Q: How does the starting design sit on its target, the C-terminal domain of the glutathione S-transferase sirG from Leptosphaeria maculans?

Target: DLWERTQVNNWLTLHTAALGATGKYWLYFSAIHPEKIPAVIEKLANNIKVQYDILERRLSEKGQKYIALPDRPTIADVANLPFVTEELALKAGLRLGDWPNLQAWSEKMLARPSVQKALSQKFRPS

Starting binder: MSPVEEAKELFEEFNKMDLKKKIEFVKELLTGGPSSTIEALAEAALEGDDEAMDLYLEFNFFFNRFLLELIDNN

Folding the sequences together gives this model.
């Protein structure tokens, strides 16, 4: 479906330029950069908050159960999911409960068998 | 070699690295040397390859969780 393909491409592209980019830089400056720069880390955390606001608004639209398409997940959902977990949010100073539709979406996505299977893979550092 | 096969080899190689090498690998991934394998997985997933979608998810979750653990340990 051309309309569906366009929606998926649009939301995936938005992720790449928005939450994906901000989330990666937040992780870099929080975990890897040799100097802790509180102002930069705080700014990036605030940018994550802005992206959570955008996703919450999208998921609050009538019948919008997933990010790109109303009734099924796509690569757009999968791309966003790792940046919308309770663990990451808490470390960034955020609580997913402040975004109830986003929190429900994250919980629903994490409960999917395919996601649980992916999370059970043995790619952990020893 | 397919993007799925490349991704599996990359995961195996990463798991064999010591901590210093793992940190350098993820640093390269974040700062400008992304694996073309990850981009190819996203493209294959967009075209309907379910295994590519699963591995794309595994890549992103694994690296994010690895980095979150580094925050806790420092």

A: This 74-residue minibinder lays its fourth helix across a largely hydrophobic surface that includes the target's Ile75, Val78, Pro82 and Leu27. Its other helices touch the target's Phe123, Tyr28 and Arg5. Every structure and effect described here is computed, with no laboratory measurement behind it.

Q: What does Asn15→Gly/Glu58→Leu/Leu68→Trp do to the binder? Asn15 touches the target's Phe123, Glu58 its Ala118 and Gln121, and Leu68 its Trp26, Leu27, Glu87, Leu88 and Lys91.

A: It brings a large predicted loss, with no reliable binding arrangement. Tryptophan may crowd its site and glycine may loosen the first helix, but their effects cannot be separated.

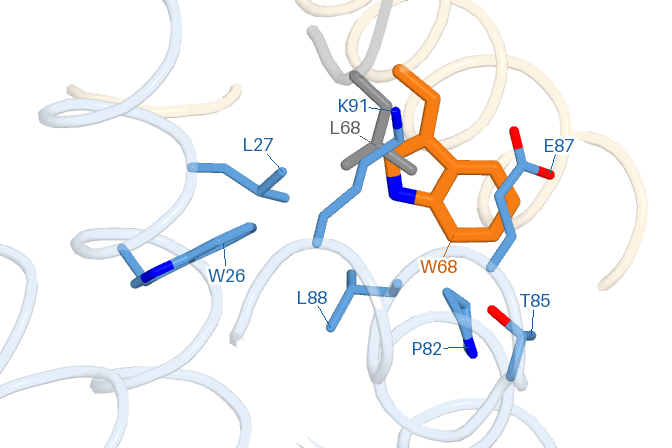
Binder Leu68→Trp near target Trp26, Leu27 and Leu88, with the old side chain gray, the new one orange and target residues blue. These views use one predicted model apiece and draw its polar contacts as dashes; the text follows the consensus of the predictions, so the two can differ.

Q: And Glu58→Gln/Arg65→Ser/Asp72→Phe? Binder Arg65 grazes target Leu119, while Asp72 forms a salt bridge with target Lys91, close to the like-charged Glu87.

A: This is predicted to be damaging. Gln58 hydrogen-bonds to target Gln121, Ser65 has no lasting contact, and Phe72 rests against Lys91. Giving up the salt bridge may cost more than the new contacts return.

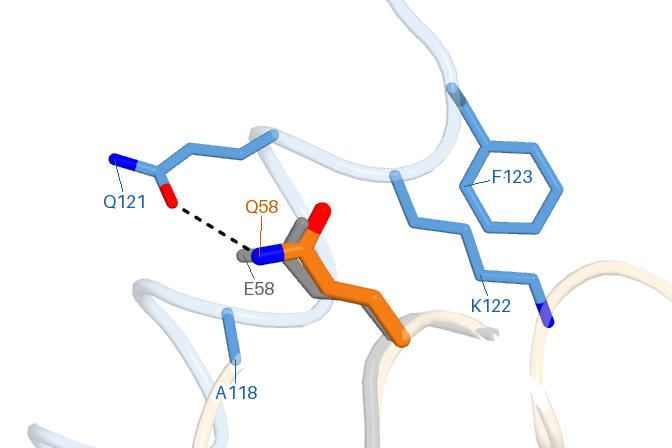
Binder Glu58→Gln beside target Ala118 and Gln121.

Q: What about Tyr56→Gln/Phe61→Leu/Ile71→Phe? Tyr56 covers the target's Ile75, Val78 and Ala79; Phe61 its Leu81, Pro82, Thr85, Leu110 and Leu119; and Ile71 its Trp26, Ser30 and Ala31.

A: The predicted loss is large, and the binder has no dependable placement. Three hydrophobic contacts change together, though polar glutamine seems a particularly poor cover for the target's nonpolar Ile75 patch.

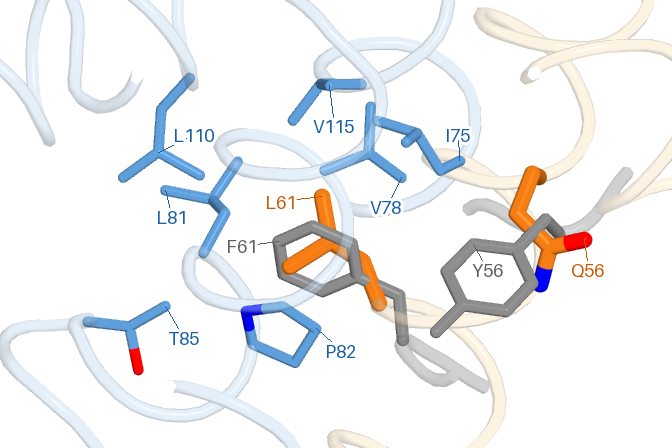
Binder Phe61→Leu and Tyr56→Gln with target Ile75, Val78, Leu81 and Pro82.

Q: How does Leu30→Val/Glu58→Pro/Leu68→Phe fare? Binder Leu30 lies against target Lys24 and Tyr28.

A: It is predicted to be damaging. Val30, Pro58 and Phe68 lose the target's Tyr28, Gln121 and Trp26 respectively, and binder Asn64 leaves target Phe83. Proline, which lacks a backbone amide hydrogen, may also distort the main contact helix.

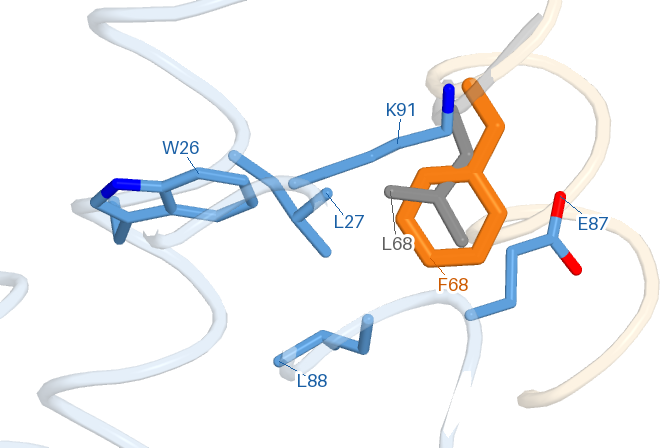
Binder Leu68→Phe among target Trp26, Leu27, Glu87, Leu88 and Lys91.

Q: What follows from Met53→Asp/Leu70→Thr? Met53 sits on the target's Ile75 and Val78, and Leu70 brushes its Ala31.

A: A predicted loss. Thr70 settles against Ala31, but Asp53 hardly reaches either of methionine's partners. A short, charged side chain probably suits that greasy surface badly.

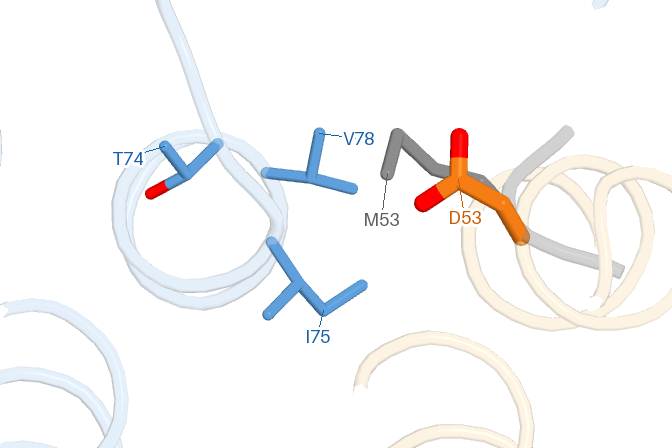
Binder Met53→Asp next to target Ile75 and Val78.

Q: And Ala45→Leu/Asn64→His/Leu68→Gln? Binder Ala45 touches target Ile75, while Asn64 meets target Leu27 and Phe83 and hydrogen-bonds to the backbone of Pro82.

A: This is predicted to be severely damaging, leaving no trustworthy model of the complex. Crowding at 45, a disturbed hydrogen bond at 64 and added polarity at 68 could each contribute.

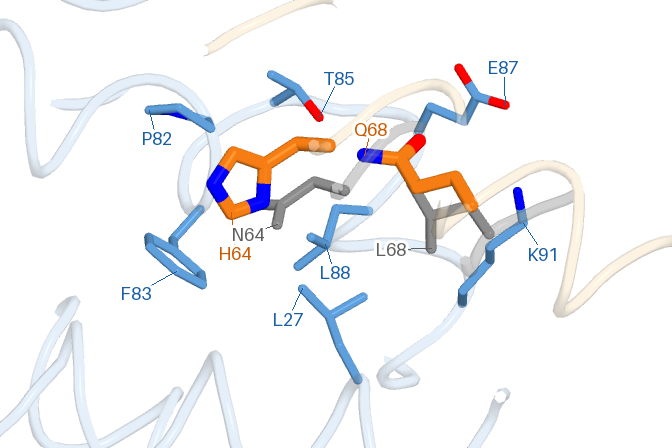
Binder Leu68→Gln and Asn64→His near target Leu27, Pro82, Phe83 and Leu88.

Q: What about Phe11→Leu/Phe61→Ile? Phe11 leans on the target's Phe123, and Phe61 fills the site around its Leu81 and Pro82.

A: The pair is predicted to be tolerated, with no real change, so the parent sequence stays. Leu11 loses its contact, and Ile61 keeps only target Pro82 and Leu119. New contacts may compensate: binder Lys22 and Arg65 reach target Phe123, and binder Leu46 meets target Leu12.

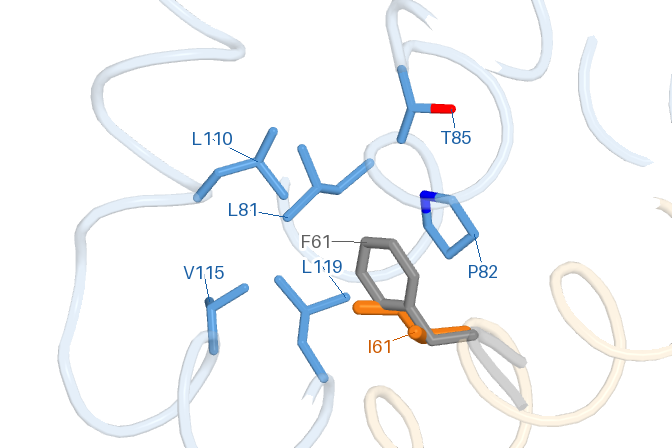
Binder Phe61→Ile with target Leu81, Pro82 and Leu119.

Q: How does Asn15→Ser/Lys27→Arg/Tyr56→Met compare? These binder residues touch the target's Phe123, Ile32 and Ile75 patch, respectively.

A: It gives a predicted loss. Arg27 keeps Ile32, but Ser15 loses Phe123 and Met56 retains only Ile75. The salt bridge from binder Glu47 to target Arg5 also goes, although Glu58 gains one with target Lys117. Methionine may cover too little of the surface that the ring spans.

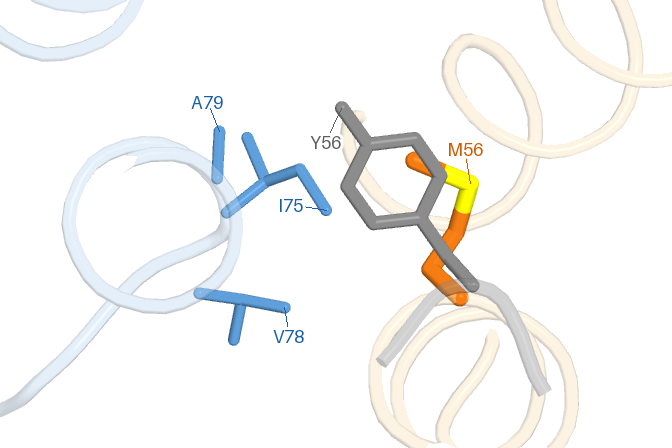
Binder Tyr56→Met over target Ile75, Val78 and Ala79.

Q: What happens with Glu58→Tyr/Arg65→Lys? Glu58 rests on the target's Ala118 and Gln121, and Arg65 only skims its Leu119.

A: The predicted gain is large, and this variant becomes the parent sequence. Tyr58 lies against target Gln121 and Phe123 and hydrogen-bonds to the latter's backbone, while Lys65 forms a salt bridge with target Glu87. A ring that reaches the target's loop and a well-placed positive charge both plausibly help.

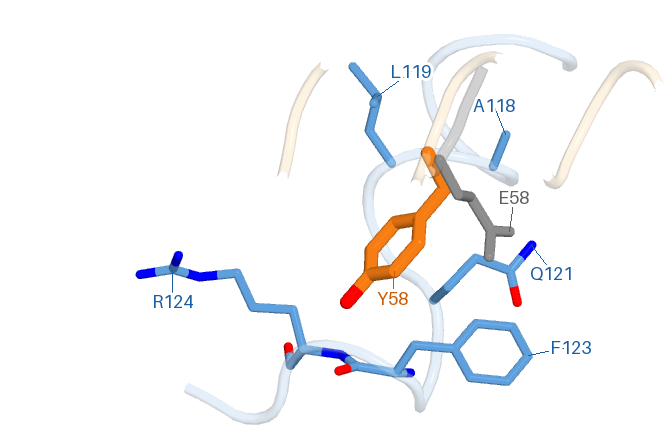
Binder Glu58→Tyr beside target Gln121, Phe123 and Arg124.

Q: From there, what about Phe61→Ser/Leu68→Met/Asn74→Gln? Phe61 and Leu68 occupy their broad sites around target Pro82 and Leu88, while Asn74, at the binder's tip, grazes target Lys36.

A: This is predicted to be advantageous, and all three mutations join the parent sequence. Gln74 hydrogen-bonds to target Lys36 and the backbone of Ala31, and Met68 holds target Glu87, Leu88 and Lys91. Ser61 makes little contact, but binder Leu57 now reaches target Pro82. Glutamine's extra length and closer seating of the helix may explain the gain, though no mutation is isolated.

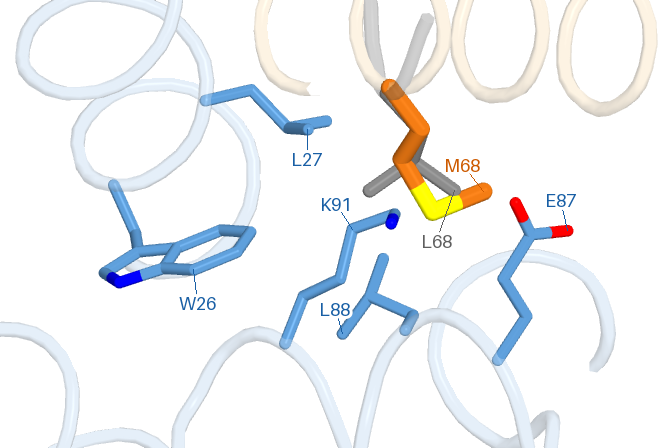
Binder Leu68→Met with target Glu87, Leu88 and Lys91.

Q: And Asp18→Ser/Asp54→Glu/Tyr58→Phe? Asp18 has no stable partner. Asp54 touches the target's Ala118 and makes a backbone hydrogen bond to its Gln121, and Tyr58 now meets its Leu119 and Phe123 and hydrogen-bonds to Arg124.

A: It is predicted to be tolerated, leaving things about level, and is not carried forward. Ser18 stays free, Phe58 keeps only Phe123, and Glu54 forms a salt bridge with target Lys117. Either the tyrosine hydroxyl matters little or the new bridge offsets its removal.

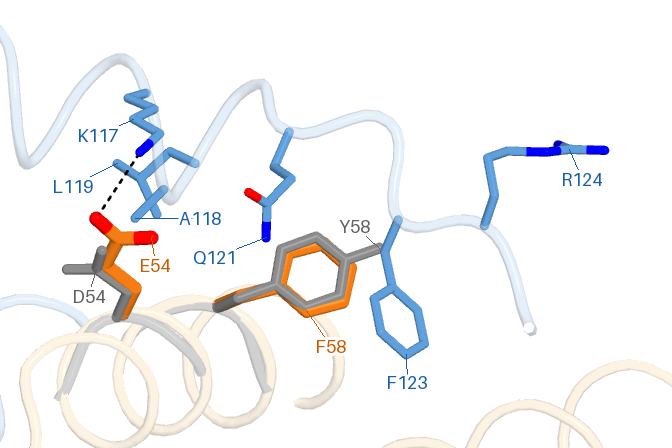
Binder Tyr58→Phe and Asp54→Glu near target Lys117, Phe123 and Arg124.

Q: What if the variant is Ile23→Thr/Asp54→Glu/Ser61→Met? Binder Ile23 contacts target Ile32, Asp54 sits on Ala118, and Ser61 lightly touches Pro82 and Leu119.

A: The result is a predicted loss. Thr23 nearly lets go of Ile32, and here Glu54 merely brushes target Ser114. Met61 contacts target Leu81, Pro82 and Leu119, yet refilling that site evidently does not make up for the changes around it.

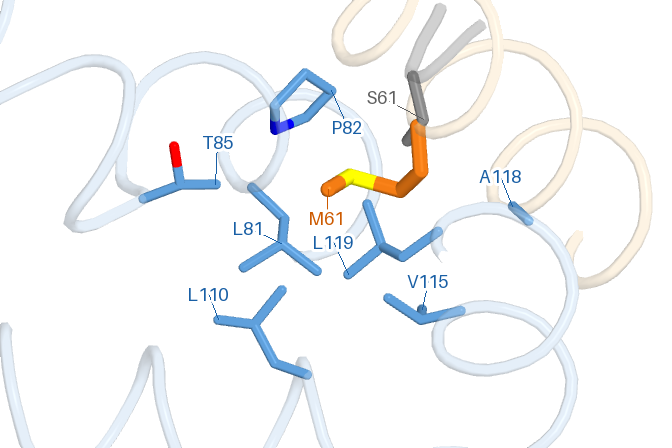
Binder Ser61→Met facing target Leu81, Pro82 and Leu119.

Q: How about Leu57→Val/Ile71→Ser? Leu57 nestles among the target's Val78, Pro82, Val115 and Leu119, and Ile71 against its Trp26, Ser30 and Ala31.

A: It is predicted to be strongly damaging. Val57 reaches only target Val78 and Ala118, and Ser71 loses Trp26, though it hydrogen-bonds to the backbone of Ser30. Shrinking both side chains probably weakens hydrophobic anchoring toward each end of the helix.

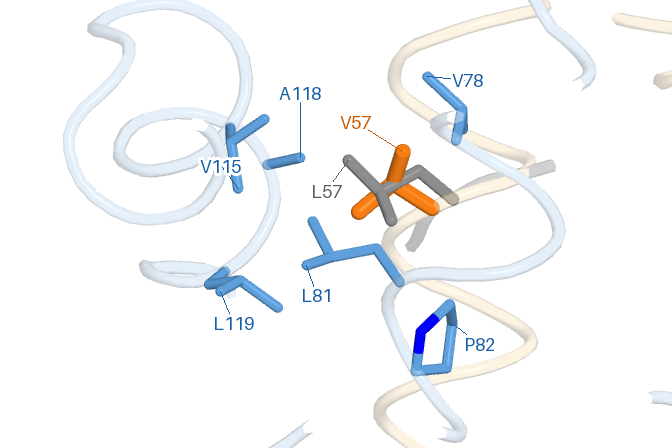
Binder Leu57→Val among target Val78, Pro82, Val115 and Leu119.

Q: And Leu55→Ile/Tyr56→Ser/Ser61→Glu? Binder Leu55 skims target Gln121, Tyr56 covers target Ile75 and Ala79, and Ser61 sits lightly by Pro82.

A: That brings a large predicted loss. Ile55 has no lasting contact, Ser56 just grazes target Val78, and Glu61 lies against target Leu81. Binder Met53 and Leu57 also slip off target Ile75 and Pro82. Removing the ring and placing a charge on a nonpolar surface are both likely costs.

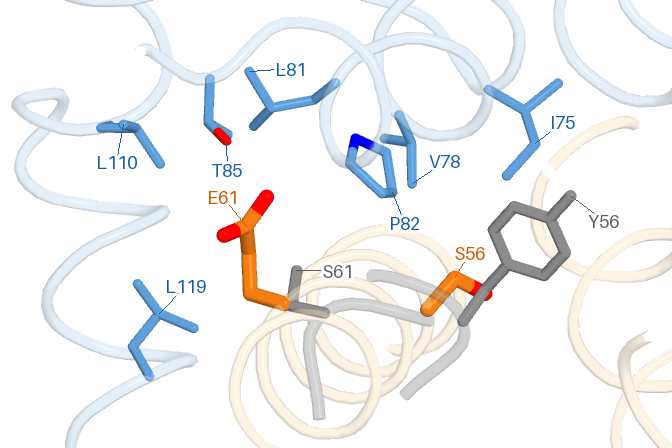
Binder Ser61→Glu and Tyr56→Ser with target Ile75, Val78 and Leu81.

Q: What do Glu39→Asp/Phe62→Val do? Neither binder residue holds a steady target contact in the parent sequence.

A: They are predicted to be damaging. Asp39 stays clear, Val62 picks up target Ala118 and Phe123, and binder Leu57 loses target Leu119. The contacts do not clearly explain this, though both replacements generally favor helices less than the originals.

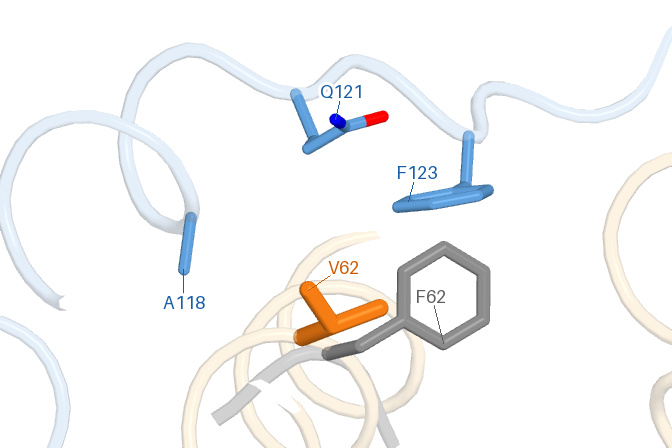
Binder Phe62→Val near target Ala118, Gln121 and Phe123.

Q: What about Leu55→Asn/Met68→Gln/Gln74→His? Leu55 lies at the edge by the target's Gln121, Met68 against its Glu87, Leu88 and Lys91, and Gln74 hydrogen-bonds to its Ala31 and Lys36.

A: The predicted loss is large, and no convincing binding arrangement emerges. Glutamine resembles methionine in length but is polar, which may suit Leu88 poorly, and histidine may be unable to make both hydrogen bonds.

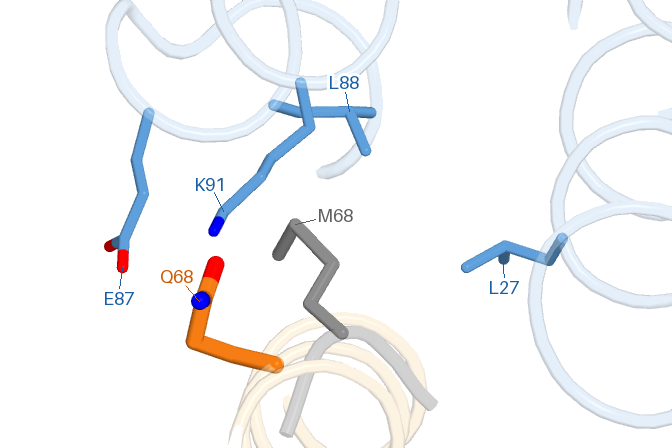
Binder Met68→Gln beside target Glu87, Leu88 and Lys91.

Q: And Ala42→Phe/Phe59→Tyr/Met68→Asp? Binder Ala42 grazes target Ile75, Phe59 touches target Phe123, and Met68 rests by Glu87 and Leu88.

A: This is predicted to be severely damaging, with the binder's position left uncertain. Aspartate would put a negative charge near the target's Glu87 and remove nonpolar cover from Leu88, while phenylalanine may not fit at 42.

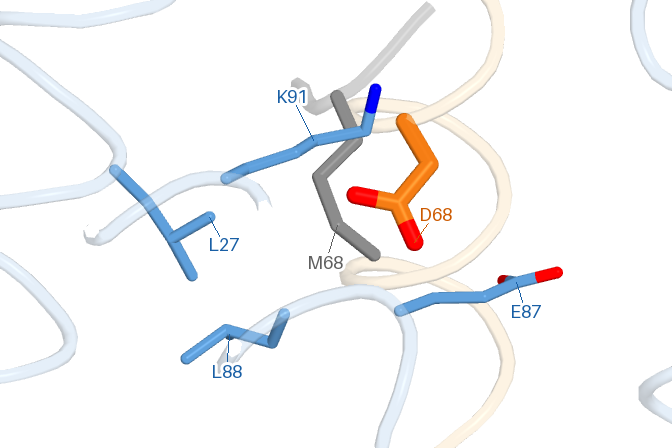
Binder Met68→Asp with target Leu27, Glu87, Leu88 and Lys91.

Q: Which design comes out best overall?

A: The one carrying Glu58→Tyr/Phe61→Ser/Arg65→Lys/Leu68→Met/Asn74→Gln. It shows a large predicted gain over the start, and its interface is modelled with confidence.

Final binder: MSPVEEAKELFEEFNKMDLKKKIEFVKELLTGGPSSTIEALAEAALEGDDEAMDLYLYFNSFFNKFLMELIDNQ

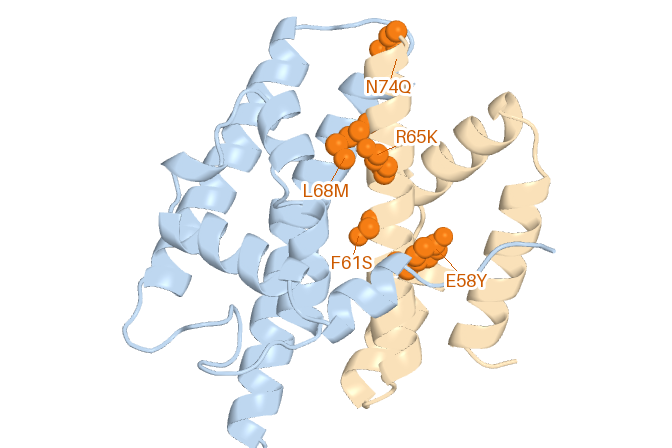
The whole final complex, with the target pale blue, the binder pale orange and side chains that differ from the start as orange spheres.

Q: What does this target want from a binder?

A: The predictions favor a helix with a substantial hydrophobic face: binder Met53 and Tyr56 over target Ile75, Leu57 between target Val78 and Leu119, and Ile71 against target Trp26. Binder position 68 does best with leucine or methionine beside target Leu88, and 58 with an aromatic ring against target Phe123. Position 61 can be as small as serine.

Polar partners complete the favored interface: binder Asn64 with the backbone of target Pro82, Lys65 with target Glu87, Asp72 with target Lys91, and Gln74 with target Ala31 and Lys36.

The predictions disfavor variants that shrink 56, 57 or 71, put acids at 53, 61 or 68, place glutamine or a ring at 68, enlarge the alanines at 42 and 45, or insert proline into the helix. Because every variant combines mutations, these single-position preferences remain inferences.